The surface covered by this nanobody was a largely hydrophobic stretch of beta strands, bordered by a polar loop and by a helix presenting an arginine and an isoleucine. It belonged to a BrnT family toxin from Pseudomonadota. Nothing here was measured: all structures and binding effects were computed.

Target: MKIEYNQAKNQANIEERGLSFDDVVLLDWDTALIAQDMRSHDEQRFIALASLGGRLHVACYTWRGEVRRVISFRKANKREVAIYEKAINE

Starting nanobody: EVQLVESGGGLVQAGGSLGLSCSASGLDFSYATNGWYRQAPGKQREFVARILDDGRTDYADTVKGRFTISRDNAKNTVYLQMNSLKPEDTAVYYCSSYEIFKPIYWGQGTLVTVSS

Computed backbone of the complex, before any changes:
């Protein structure tokens, strides 16, 4: 899997959340819940709910050819966990 | 069961004002992006206004400065204040509710007729 990102955004995410965008490649993509974010008008953005190290995370990205450009990366909140658990039990 | 119900449509003279509301049951607007769309006879449904879950708003260029969207999360209700109405604003107005990973919900629509 190939990713790219804004270096300053990644550095801020490391400082604020302790999470590097580089770790997006380590998500469990085989069990990820992925949808297009219809709030975005200017570009197609996607949101993935996926596990990393036993904890559900949220990655926001767009496509640059076959490369994922990572926009944000964080731990999932309780509402997102509930959405994910409902989806996998259906 | 999710339901969206619009109200406030009617007949109004050009230059007049009208307020629309949309109330929901079975979902929580505080997590949603809510929108207003309209469809004139023989035309495609078009975007009018939306309010995001964080409260930011967007408007179609044709309504900017005349229409205002707002939301009261405690009442689970979204509003559209329409001022300086024109005959071209005549349409059925639909409210919508969007949250990622969930279906988009639509109301049944309310008719707004602007006479010259």
């Amino acid at each position: 899997m190939k990713i790219e990102y804004n270096q300053a955004k990644n550095q801020a995410n490391i400082e604020e959340r302790g999470l590097s965008f580089d770790d997006v490649v380590l998500l469990d993509w085989d069990t990820a819940l992925i949808a297009q974010d219809m709030r975005s008008h200017d570009e197609q953005r996607f949101i993935a709910l996926a596990s990393l190290g036993g904890r559900l995370h949220v990655a926001c990205y767009t496509w640059r050819g076959e490369v994922r450009r990572v926009i944000s990366f964080r731990k999932a909140n309780k509402r997102e966990v509930a959405i994910y658990e409902k989806a996998i039990n259906e | 069961e999710v339901q969206l119900v619009e109200s406030g449509g009617g007949l109004v003279q050009a230059g007049g004002s009208l307020g629309l509301s949309c109330s929901a049951s079975g979902l929580d607007f505080s997590y949603a992006t809510n929108g207003w769309y309209r469809q004139a006879p023989g035309k495609q449904r078009e975007f009018v206004a939306r309010i995001l879950d964080d409260g930011r708003t967007d408007y179609a260029d044709t309504v900017k400065g005349r229409f205002t969207i707002s939301r009261d999360n405690a009442k689970n209700t979204v509003y559209l204040q329409m001022n300086s109405l024109k005959p071209e604003d005549t349409a059925v107005y639909y409210c919508s509710s969007y949250e990622i990973f969930k279906p988009i919900y639509w109301g049944q629509g309310t008719l707004v007729t602007v006479s010259s």

Numbering is sequential along each chain and follows no antibody scheme. In the starting model, binder Ile100 and Phe101 of CDR3 lay on the strands. Binder Arg50, Asp53 and Tyr98 engaged the loop around target Arg39, while binder Tyr31, Glu99 and Lys102 faced target Arg79 on the helix. Each mutant was made from the running best, initially this design.

With p.Phe101Trp + p.Lys102Tyr, the complex was predicted to form far less readily. Binder Phe101 had nestled among target Leu33, Ile34, Ala35, Ile47, Leu49 and Ile83, and tryptophan reached the same residues. Tyrosine at 102 removed a positive charge near target Arg79 and leaned on target Ile83. Both look reasonable on paper, so the contacts did not explain the loss. Neither edit was kept.

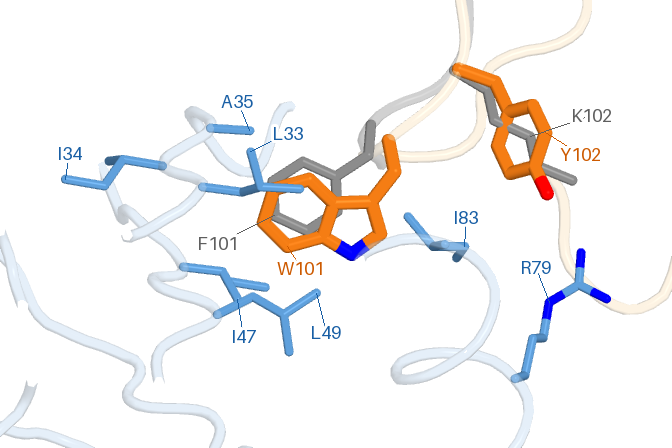
Binder p.Phe101Trp + p.Lys102Tyr near target Leu33, Ile47, Arg79 and Ile83, with old side chains gray, new ones orange and target residues blue. Throughout, dashed lines are the polar contacts of just the one model drawn; a bond that most other predictions lack is treated as absent in the text.

Once p.Asp53His + p.Phe101Ile was made, the predicted interaction was severely undermined, and the mutant could not be placed reliably on the target. Histidine removed the CDR2 carboxylate that had paired with target Arg39. Isoleucine kept position 101 hydrophobic, but a short, branched side chain may cover the strands less well than a flat ring. Either edit could have been responsible.

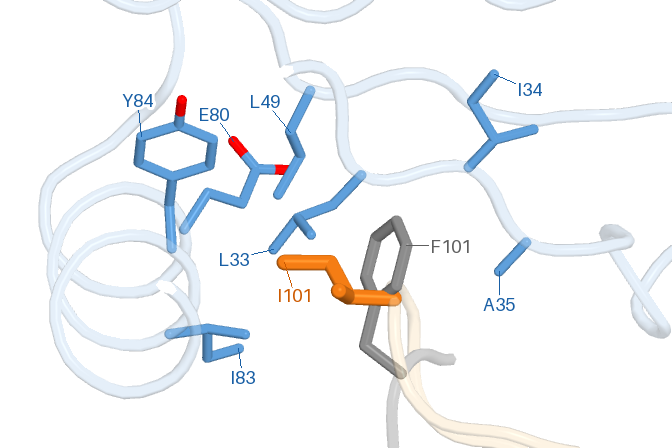
Binder p.Phe101Ile beside target Leu33, Ala35, Leu49 and Ile83.

Computationally, the binder carrying p.Glu99Asp + p.Phe101Tyr bound far less favorably than the running best. No dependable arrangement emerged, leaving only the old contacts to reason from. Binder Glu99 had formed a salt bridge with target Arg79, which the shorter aspartate might struggle to reach. Tyrosine brought a hydroxyl to the hydrophobic patch, where burial without a hydrogen-bond partner would be costly.

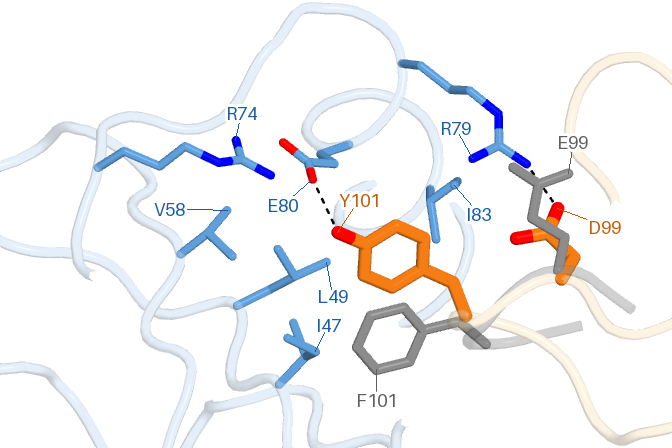
Binder p.Glu99Asp + p.Phe101Tyr with target Ile47, Leu49, Arg79 and Ile83.

After p.Thr33Ser + p.Ile100Val, the complex was expected to form much less readily, and its geometry was uncertain. Each edit removed just a methyl group. Binder Thr33 in CDR1 had only grazed target Arg39, whereas binder Ile100 had rested against target Ala35, Asp37 and Ile47. Thinner packing on the strands was a plausible cause, although the serine could not be cleared.

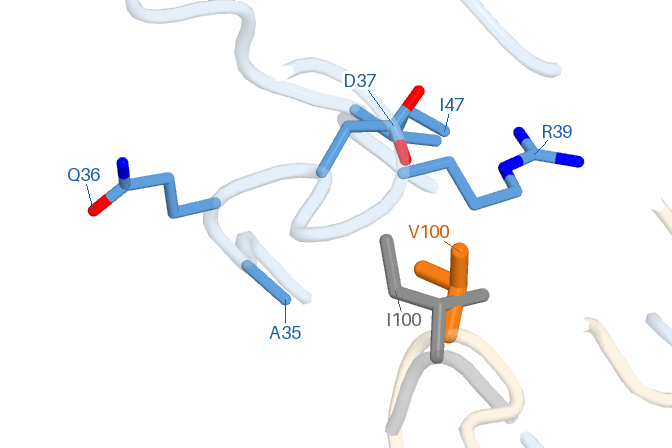
Binder p.Ile100Val near target Ala35, Asp37 and Ile47.

Making p.Tyr31Lys + p.Tyr98Glu greatly weakened the modelled interaction and left no trustworthy binding mode. Binder Tyr31 in CDR1 had lain against target Arg79, so lysine would put like charges together. Binder Tyr98 had hydrogen-bonded to the backbone of target Gln36 and Met38 while packing against Met38 and Arg39. Glutamate has neither the ring nor the hydroxyl donor that suited that job.

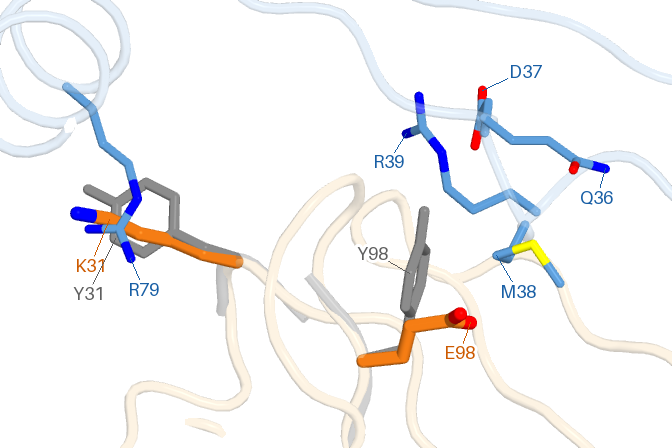
Binder p.Tyr31Lys + p.Tyr98Glu laid onto the earlier design's pose, with target Gln36, Met38, Arg39 and Arg79.

The mutant with p.Tyr98Phe + p.Phe101Leu was computed to bind much more poorly than the running best. Its position on the target was unresolved. Phenylalanine lacked the hydroxyl that binder Tyr98 could offer the target backbone, and leucine presented less surface to the hydrophobic patch. Individually conservative as these edits look, together they probably loosened both holds of CDR3.

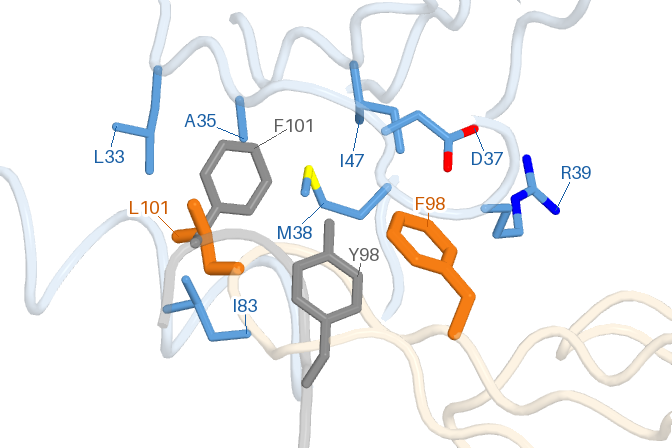
Binder p.Tyr98Phe + p.Phe101Leu with target Leu33, Met38, Arg39 and Ile83.

With p.Tyr31Phe + p.Ile100Val, the complex was predicted to form less readily. Binder Phe31 still lay against target Arg79, so that contact did not require the hydroxyl. Valine at 100 kept target Ile47 but lost Ala35 and Asp37, and new packing between binder Thr33 and target Arg39 did not make up the difference. This suggested that isoleucine's extra reach mattered, though the valine was never tested alone.

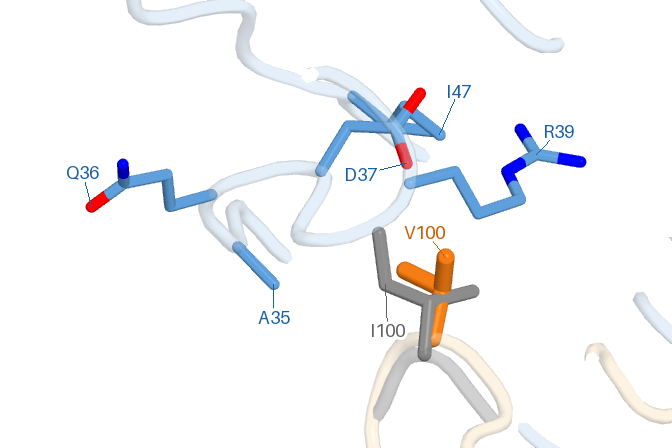
Binder p.Ile100Val facing target Ala35, Gln36, Asp37 and Ile47.

Once p.Arg50Tyr + p.Phe101Trp was introduced, the computed interaction was badly undermined, with no reliable placement. Binder Arg50 in CDR2 had hydrogen-bonded to the backbone of target Arg39 and to target His41, packing against both. A rigid tyrosine might not reproduce those bonds, and tryptophan might fit awkwardly where phenylalanine had sat.

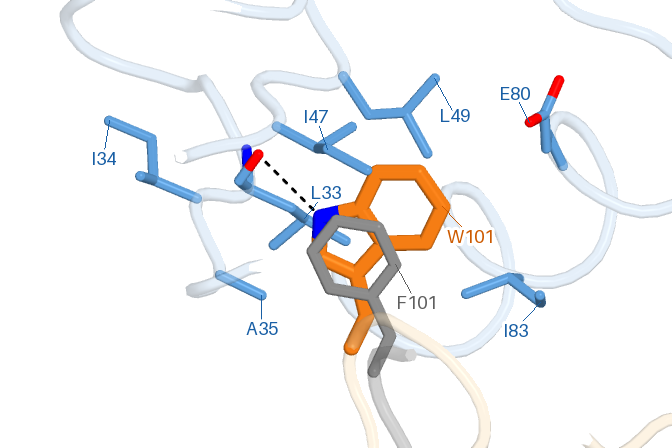
Binder p.Phe101Trp among target Leu33, Ile47, Leu49 and Ile83.

In the calculations, the binder carrying p.Arg50Ile + p.Phe101Leu compared very unfavorably with the running best. It settled into no convincing orientation. Isoleucine's side chain cannot hydrogen-bond to the target loop, and leucine again took the ring away from the strands, so both could have contributed. The starting design remained the running best.

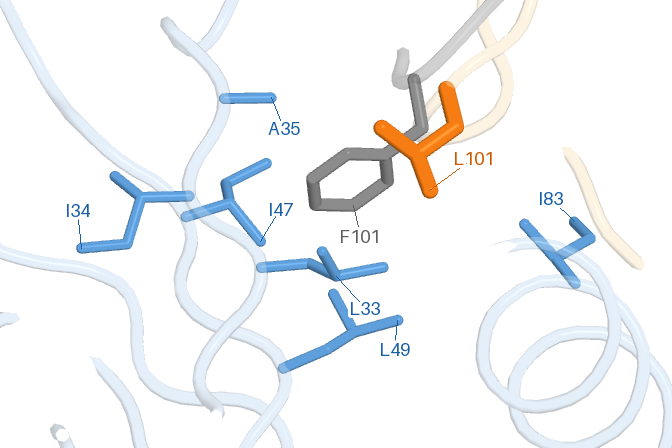
Binder p.Phe101Leu against target Leu33, Ala35, Ile47, Leu49 and Ile83.

With p.Arg50Gln + p.Asp54Ser, the complex was predicted to form more readily. Glutamine kept the hydrogen bonds to the target's Arg39 backbone and His41 while giving up arginine's packing. Binder Thr33 now packed against target Arg39 and binder framework Tyr37 against target His41, although binder Asp53 lost its salt bridge to target Arg39. A smaller, neutral donor may have suited a loop that already carried a positive charge, letting its neighbours close in. Position 54 in CDR2 made no steady contact before or after, but its contribution could not be separated. Both edits were carried forward.

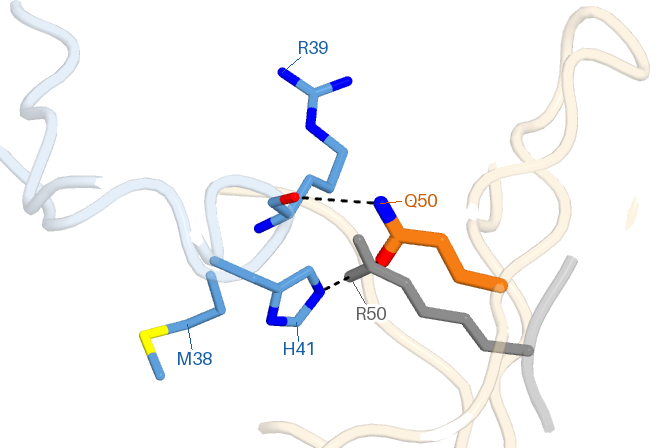
Binder p.Arg50Gln beside target Met38, Arg39 and His41.

Once p.Thr33Ser + p.Gln50Arg was made, the predicted interaction was sharply weakened. Serine still touched target Arg39, and the restored arginine made the same hydrogen bonds as glutamine. The binder's Asp53 salt bridge returned, as did packing of its Ile100 against target Asp37, but binder framework residues Tyr37 and Phe47 both lost target His41. Aromatic packing around that histidine may therefore have been worth more than the salt bridge, with the caveat that the serine could also have hurt. The mutant was dropped.

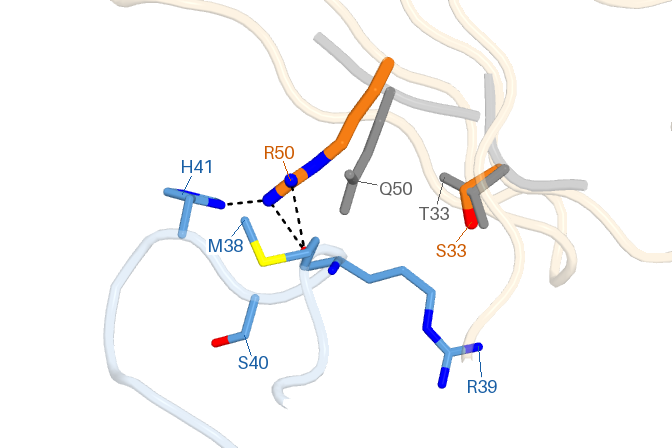
Binder p.Thr33Ser + p.Gln50Arg along target Met38, Arg39, Ser40 and His41.

Computationally, the mutant with p.Ile100Gly + p.Phe101Lys bound far worse than the running best, and no credible complex emerged. Glycine removed the side chain that had covered target Ala35 and Ile47 and probably made CDR3 floppier. Lysine offered a charge to a patch of leucines and isoleucines with little means of compensating it.

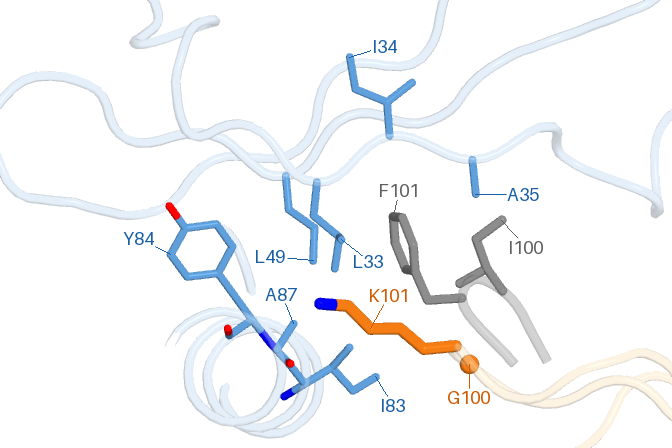
Binder p.Ile100Gly + p.Phe101Lys overlaid on the earlier design's pose, near target Leu33, Ala35, Leu49 and Ile83.

After p.Tyr98Val + p.Glu99Asp, the complex was expected to form much less readily, and its structure could not be assigned with confidence. Valine could not supply tyrosine's side-chain hydrogen bonds to target Gln36 and Met38, and aspartate shortened the acid facing target Arg79. CDR3 may thus have lost its reach toward loop and helix at once.

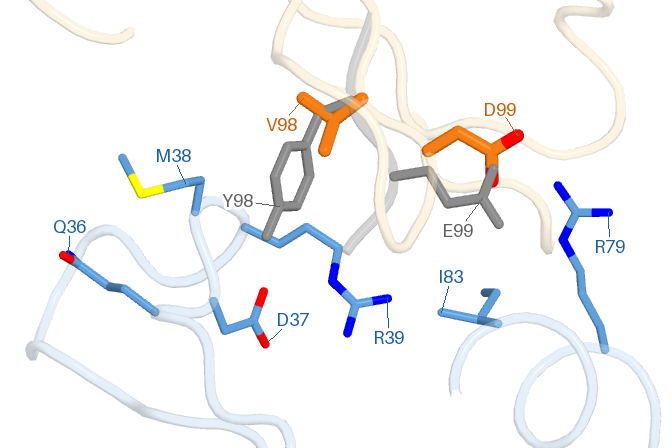
Binder p.Tyr98Val + p.Glu99Asp placed on the earlier design's pose, with target Gln36, Met38, Arg39 and Arg79.

Making p.Ala32Gln + p.Thr57Ile strengthened the modelled interaction. Neither position 32 in CDR1 nor position 57 in CDR2 touched the target consistently, before or after. The visible change lay elsewhere, as binder Leu52 came to rest against target Arg39. The edits may have adjusted how the binder's loops sat, but the contacts showed neither how nor which edit mattered. This mutant became the running best.

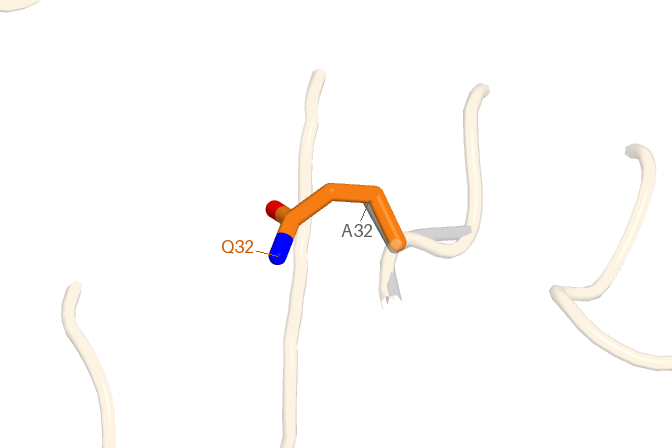
Binder p.Ala32Gln, with no target residue close enough to be drawn.

The binder carrying p.Tyr98Gln + p.Lys102Gln was computed to bind less favorably than the running best. Glutamine at 98 still touched target Arg39 but lost the backbone hydrogen bonds and the packing against target Met38, and binder Leu52 slipped off target Arg39. Glutamine at 102 removed the like charge near target Arg79 and just brushed target Ile83. Any electrostatic relief was apparently outweighed, and the edits were not kept.

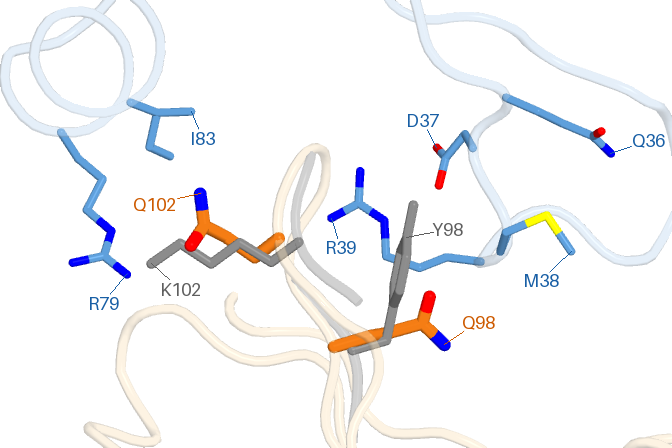
Binder p.Tyr98Gln + p.Lys102Gln with target Met38, Arg39, Arg79 and Ile83.

With p.Tyr98Phe + p.Phe101Leu, now on the updated running best, the complex was predicted to form far less readily. This time the contacts could be read. Binder Phe98 kept its packing against target Met38 and Arg39 but lost the backbone hydrogen bonds, pointing to the hydroxyl as their source. Binder Leu101 held target Leu33 and Ile83 but no longer reached Ile34, Ala35, Ile47 or Leu49. New packing of binder Glu99 against target Ile83 did not compensate, and the mutant was discarded.

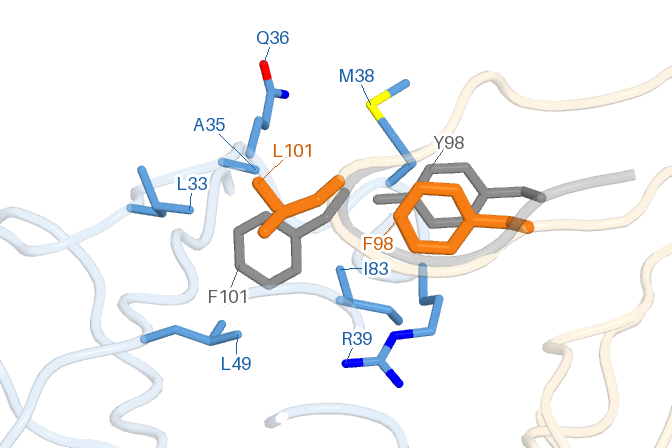
Binder p.Tyr98Phe + p.Phe101Leu beside target Leu33, Gln36, Met38, Leu49 and Ile83.

The best design overall carried p.Ala32Gln + p.Arg50Gln + p.Asp54Ser + p.Thr57Ile. It was predicted to bind far better than the start, with a confidently modelled interface.

Final nanobody: EVQLVESGGGLVQAGGSLGLSCSASGLDFSYQTNGWYRQAPGKQREFVAQILDSGRIDYADTVKGRFTISRDNAKNTVYLQMNSLKPEDTAVYYCSSYEIFKPIYWGQGTLVTVSS

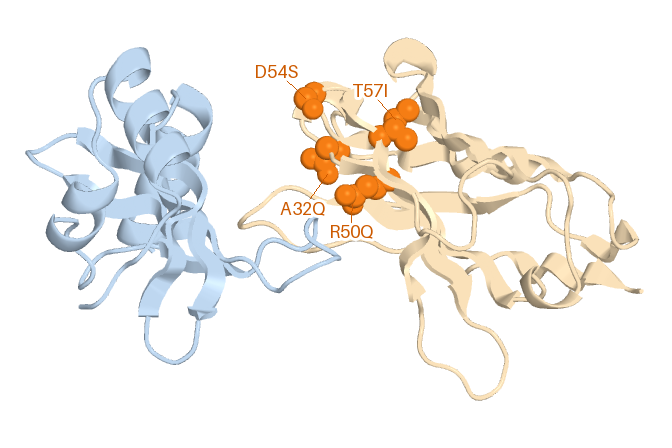
The whole final complex, with the target pale blue, the binder pale orange and side chains that differ from the start as orange spheres.

Since edits always came in pairs, the preference at any one position remained an inference. On the target's strands, the predictions favored binder Ile100 and Phe101, a branched hydrophobe beside a plain aromatic ring. Where strand met loop, they favored binder Tyr98, with a ring for packing and a hydroxyl for the target backbone. At target Arg79, the best model kept an aromatic at binder position 31 and a full-length glutamate at 99.

Around target Arg39 and His41, the predictions favored a neutral hydrogen-bonding glutamine at binder position 50, supported by packing from binder Thr33, Tyr37, Phe47 and Leu52, with binder Gln32, Ser54 and Ile57 outside steady contact. They disfavored mutants that trimmed binder positions 33, 99 or 100, put a hydrophobe at 50, gave up the tyrosine at 98, or replaced Phe101 with anything tried, whether larger, smaller or more polar.